User: The site on this target, FlgN from Desulfobotulus, is a helical surface where charged and polar side chains surround a few alanines and leucines. How can a nanobody grip a surface that water already solvates so well?

The target: MTLTKELQGLYNEKIACFENLLSVLDKEADILKSGDVAPLWPLAEEKQKAAGAIMEVRERIKQVMVRAGRPLDVEAIHFQPQMLKDRLSHGEQADLEPFFLKTEDLGQQVRSAADANITYVSLCLDVVGEMMSVFMRPQKQAGYDRSRHMAGTGNGYVNRRV

The starting nanobody: QVQLVESGGGLVQAGGSLRLSCAASRRISDLNAMAWFRQAPGKEREFVAKILPRRGSTTYGDSVKGRFTISRDKGKNTVYLQMDSLKPEDTAVYYCAAQEGFSGVFSEGDYDYWGQGTQVTVSS

Backbone model:
Amino acid sequence: MTLTKELQGLYNEKIACFENLLSVLDKEADILKSGDVAPLWPLAEEKQKAAGAIMEVRERIKQVMVRAGRPLDVEAIHFQPQMLKDRLSHGEQADLEPFFLKTEDLGQQVRSAADANITYVSLCLDVVGEMMSVFMRPQKQAGYDRSRHMAGTGNGYVNRRV
Amino acid sequence: QVQLVESGGGLVQAGGSLRLSCAASRRISDLNAMAWFRQAPGKEREFVAKILPRRGSTTYGDSVKGRFTISRDKGKNTVYLQMDSLKPEDTAVYYCAAQEGFSGVFSEGDYDYWGQGTQVTVSS
């Protein structure tokens, strides 16, 4: 099997892994919008597995390049497409170009989907924090003795500040 | 649990077409992926095609790329394999498979549920 054929196979796996990660991110977005966060824990495991599969494919690309006598001097987490391209002939690059373009497109989609989910969570946390600051605002108080029929439970909860 | 039932197999001349169907007993949008595998006599199961029901994204094995098309109909909870330009080497039992959560892409061990299979025979 030629180097180009082996790399095409590995890029097909990488593309499939990226597409799967996008599907998991779409599912995450739906769960976030539902307001029921209990399903997020198992989904985090799915995200980690999908990301790990991409890293595993990168490692196999490195191994193929070692066998071809053209090693990549990079750890899998720092892998960039240009590092591989720099080790290929122009003909080999041309044969792999559709795979490089597809992978780059999917990578941009993954970043966009992940950023959207992070932004949504951040907005939700800002709302919760604003509500907590209203309810937890320190009473103007330089003092305390109060009262306690509700006080015995901490009473009161309503309390203190700054 | 999901039950998968394949249909549409049969005998066809080389150069012909067939369409396979796989009906799922549950919403396919709740599954991570659905796929077709095939097994010729005396060979290991070979990955044919995969679809992600939520996005519609597809992946094909090298031997069928450009000739086969996987698709789905979420309303019918069904996945299809349109097989065009059939060759005698496409003769195999075709299996539908489904994956509940991500565990891999191309290996039969990556899939949790399997149909009984449907025979496709391509004559010269």

Advisor: It has to repay the cost of displacing that water through a close fit and suitable polar partners. All structures and outcomes here are computed, not measured. Numbering runs sequentially along each chain, without an antibody scheme.

User: What happens with L to R at position 52 in CDR2, plus F to S at position 102 in CDR3?

Advisor: L52 rests against the target's E19, and F102 against its N20, K49, A50 and A53. The variant is far less likely to bind, by the model, and has no reliable placement. Lost hydrophobic contact may be responsible, at either position.

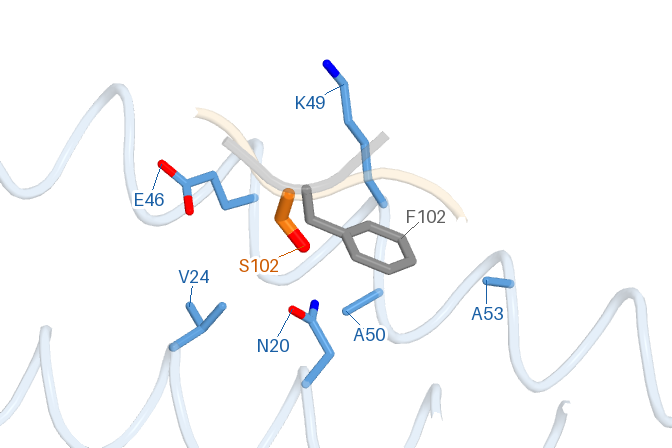
F to S at position 102, overlaid on the earlier pose, with the old side chain gray, the new one orange and target residues including N20, K49 and A50 blue. Only one of the repeated predictions is pictured each time, with dashes for its possible hydrogen bonds; a bond that most other predictions lack is treated as absent in the text.

User: And R to Q at position 55 in CDR2, with F to T at position 106 in CDR3?

Advisor: R55 lies along the target's L22 and S23, forms a salt bridge with D26 and hydrogen-bonds to Q109. F106 touches target E13. The pair is predicted to be severely damaging. No clear pose emerges, but glutamine cannot keep a salt bridge and threonine offers less surface, so both could contribute.

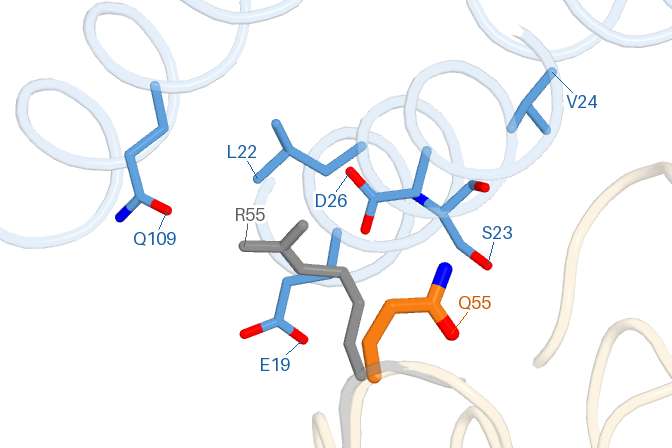
R to Q at position 55, overlaid on the earlier pose, near target L22, D26 and Q109.

User: What about R to G at position 54 in CDR2?

Advisor: R54 contacts the target's K27 and pairs with its D30. The change is predicted to be tolerated, with no real gain, and is not kept. Glycine makes no lasting contact, which suggests this salt bridge adds little here.

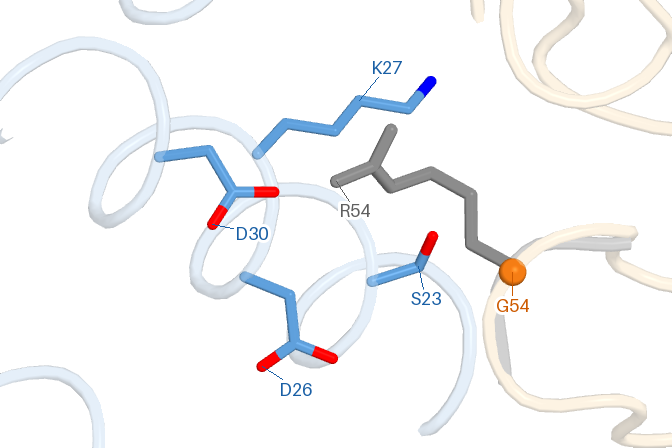
R to G at position 54, beside target K27 and D30.

User: How about S to T at position 57 in CDR2, with F to L at position 102?

Advisor: S57 touches target E19, while F102 sits on the target patch around N20 and A50. This variant is expected to be a much weaker binder. Its contacts are uncertain. Leucine may be a poor substitute for a flat ring, or threonine's branch may fit badly.

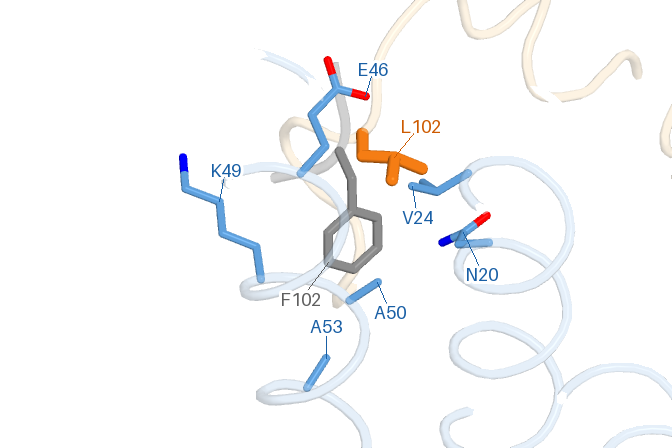
F to L at position 102, near target N20, A50 and A53.

User: What of N to I at position 32 in CDR1, with R to W at position 54?

Advisor: N32 hydrogen-bonds to target N20, and R54 bridges to target D30. By the model, this variant is less likely to bind. It lacks a dependable pose. Since losing R54 alone is tolerated, the cause may be tryptophan's bulk or the isoleucine.

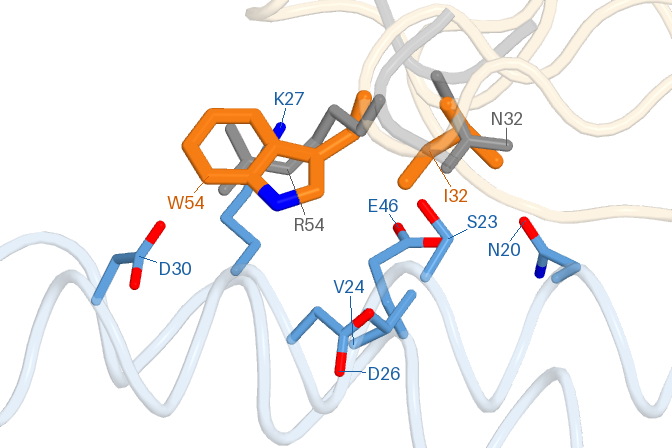
R to W at position 54 and N to I at position 32, with target N20, K27 and D30.

User: And R to K at position 54, with T to I at position 58 in CDR2?

Advisor: R54 meets the target's K27 and D30, whereas T58 only grazes its E19. The combination is predicted to be highly damaging. No trustworthy pose results, and the old contacts do not explain the loss, especially as lysine keeps the charge.

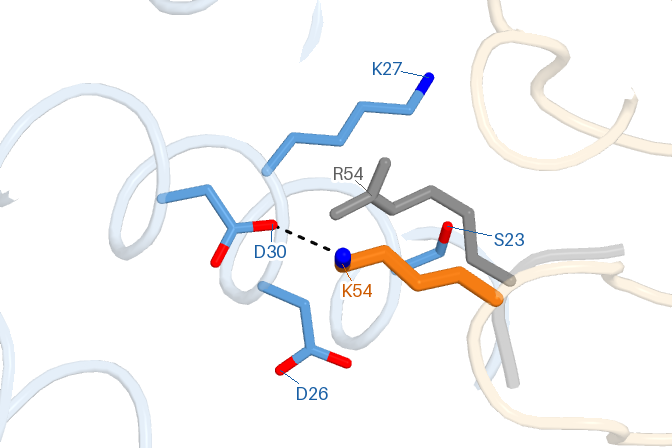
R to K at position 54, near target D26, K27 and D30.

User: What about K to D at position 50 in CDR2, with F to L at position 102?

Advisor: K50 just brushes target A16, and F102 covers target N20 and A50. A much weaker binder is expected, with unresolved contacts. Aspartate might be repelled by the acidic surface, though the missing ring could also account for the result.

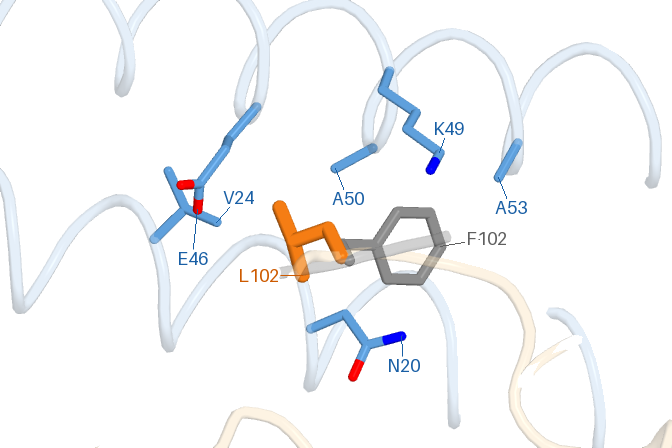
F to L at position 102, among target N20, K49 and A50.

User: What does G to N at position 101 in CDR3 do alone?

Advisor: G101 scarcely reaches target E46. The change is predicted to be damaging and leaves the binder's placement uncertain. In this setting, the loop may need glycine's flexibility or small size.

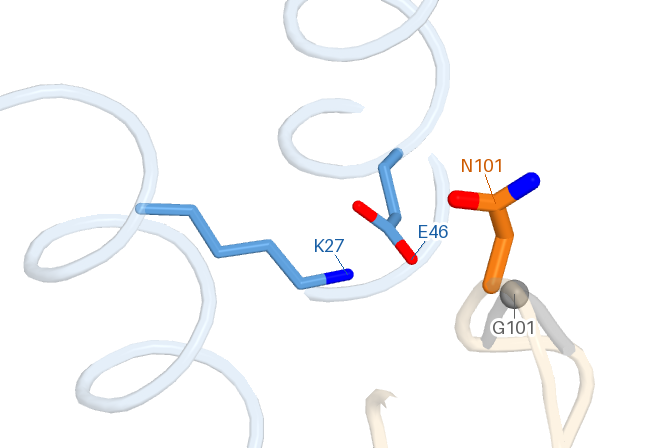
G to N at position 101, with target K27 and E46.

User: And G to D at position 101, with F to L at position 102?

Advisor: G101 skims target E46, and F102 leans on target N20, K49, A50 and A53. The model finds this variant far less likely to bind, so the start remains the best design so far. No pose is convincing. L102 recurs in poor variants, suggesting the ring matters, but always alongside another change.

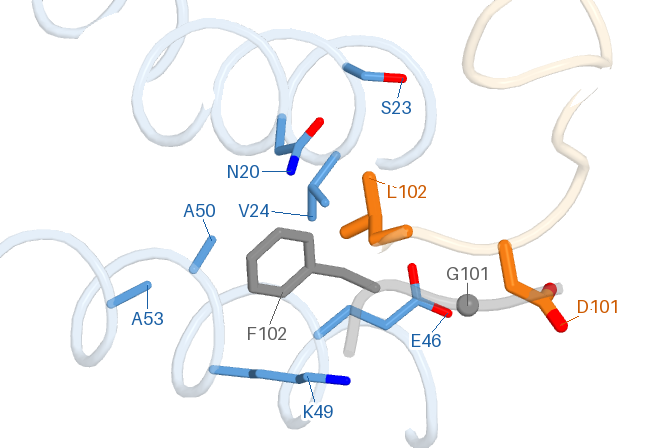
F to L at position 102 and G to D at position 101, near target N20, E46 and K49.

User: How about N to F at position 32?

Advisor: N32 makes the hydrogen bond to target N20. Replacing it is predicted to be advantageous, giving the best design so far. F32 lies across the target's E19, N20 and S23, and the pose shifts. Binder K50 gains a salt bridge to target E19, and binder R54 gains one to target D26. The binder's R54, S57 and F102 lose their packing against target K27, E19 and K49, respectively. A broad ring probably covers this stretch of helix better than asparagine, and the new charge pairs may help.

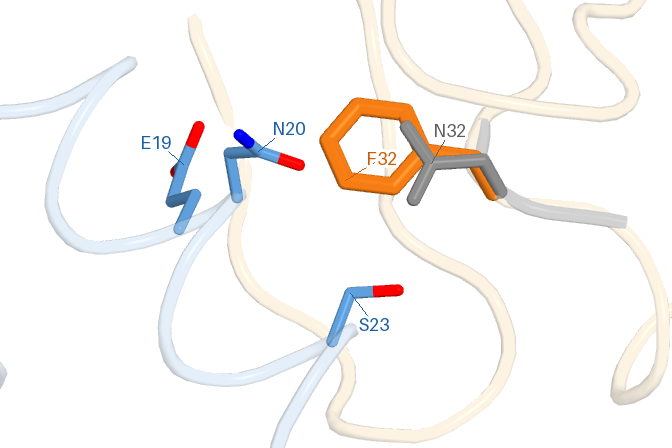
N to F at position 32, with the old binder overlaid on the new pose, beside target E19, N20 and S23.

User: With F32 carried forward, what about F to A at position 102?

Advisor: F102 now rests on the target's A16 and N20. The alanine variant is expected to be a far weaker binder and cannot be placed reliably. This isolated change suggests that a methyl group cannot supply the ring's packing.

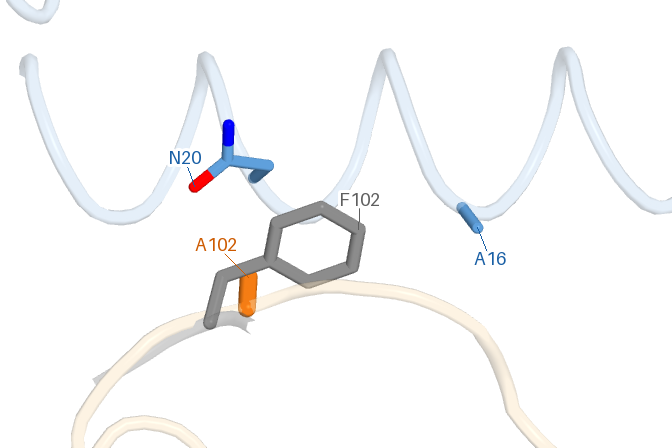
F to A at position 102, beside target A16 and N20.

User: And L to M at position 52, with R to D at position 55?

Advisor: L52 touches target E19, while R55 engages target L22, D26 and Q109. Together the changes are predicted to be very damaging. The new contacts are unknown, but aspartate facing target D26 would plausibly turn attraction into repulsion. Methionine's share is unclear.

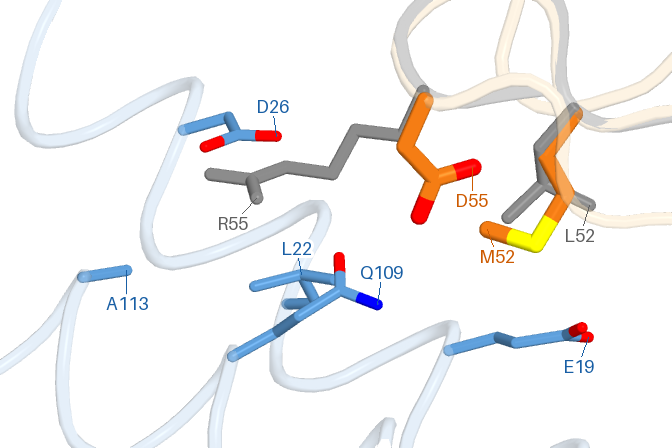
R to D at position 55 and L to M at position 52, overlaid on the earlier pose, with target E19, D26 and Q109.

User: What about G to N at position 101, with F to Y at position 102?

Advisor: G101 has no persistent contact, and F102 covers target A16 and N20. This variant is more likely to bind, by the model, and becomes the best design so far. N101 hydrogen-bonds to target K27, Y102 keeps the ring's contacts, and binder S57 again touches target E19. Asparagine alone is unfavorable in the starting design, so the shifted pose may be what brings K27 within reach, although tyrosine could also contribute.

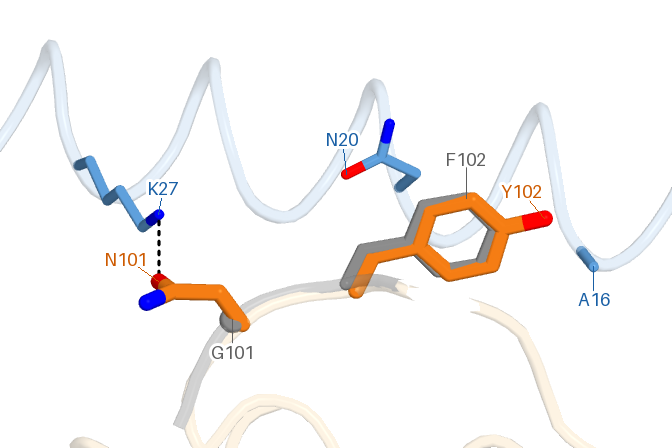
F to Y at position 102 and G to N at position 101, with target A16, N20 and K27.

User: From there, what of F to L at position 32, with R to H at position 55?

Advisor: F32 spans target E19, N20 and S23, and R55 touches target L22 and pairs with D26. The result is expected to be a much weaker binder, without a settled pose. Leucine lacks the flat face, and histidine is shorter than arginine and mostly neutral, so either could be responsible.

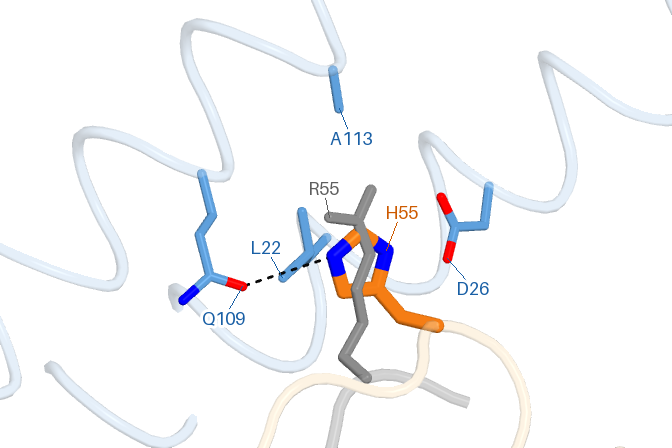
R to H at position 55, near target L22, D26 and Q109.

User: And S to I at position 57, with Y to F at position 102?

Advisor: S57 touches and hydrogen-bonds to target E19, and Y102 lies on target A16 and N20. This variant is expected to be a stronger binder, and both changes are kept. I57 reaches target L106 and F102 retains the ring's contacts, while binder R54 loses its salt bridge to target D26. The new hydrophobic contact plausibly outweighs the polar losses, though neither change is tested alone.

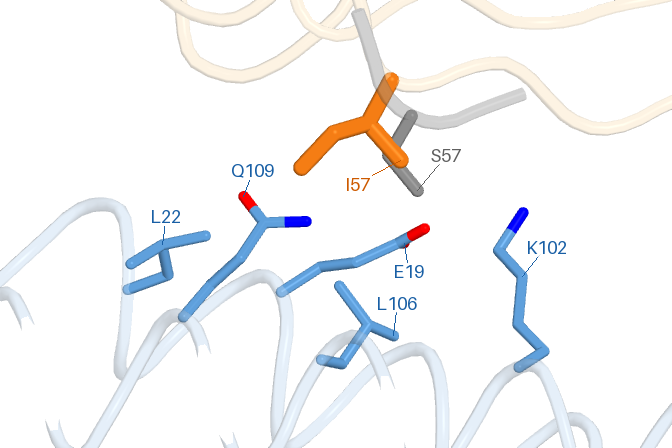
S to I at position 57, near target E19, K102 and L106.

User: Which design is best overall?

Advisor: That variant, which is far more likely to bind than the start, by the model. It carries N to F at position 32, S to I at position 57 and G to N at position 101.

Its sequence: QVQLVESGGGLVQAGGSLRLSCAASRRISDLFAMAWFRQAPGKEREFVAKILPRRGITTYGDSVKGRFTISRDKGKNTVYLQMDSLKPEDTAVYYCAAQENFSGVFSEGDYDYWGQGTQVTVSS

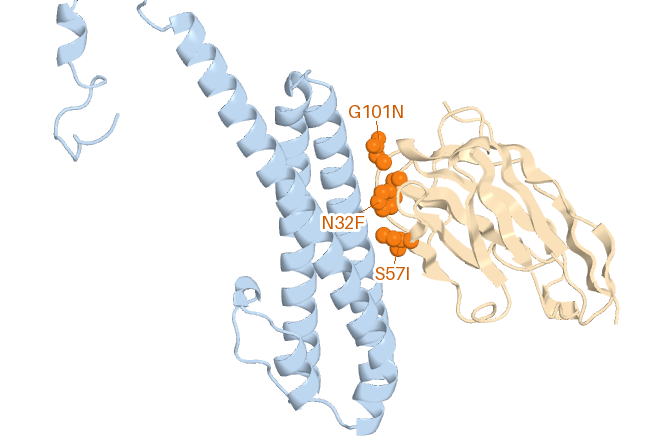
The final complex, with the target pale blue, the binder pale orange and side chains that differ from the start as orange spheres.

User: So what does this target want from a binder?

Advisor: The predictions favor aromatic rings against the helix: F32 over the target's E19, N20 and S23, and F or Y at binder position 102 over its A16 and N20. They also favor a hydrophobic I57 against target L106 and, in the shifted pose, a polar N101 toward target K27, though both arrive with other changes.

Positive side chains meet the acids: K50 pairs with target E19, and R55 with target D26 while also reaching L22 and Q109. The binder's L52, V105 and F106 add packing against target E19, A16 and N12, respectively, and its T58 backbone hydrogen-bonds to target K102. R54 pairs with target D30 but appears dispensable in the starting pose.

The clearest thing to avoid is shrinking binder position 102. Variants that replace R55 or make position 50 acidic are also predicted to bind much more weakly, though that evidence comes only from paired changes.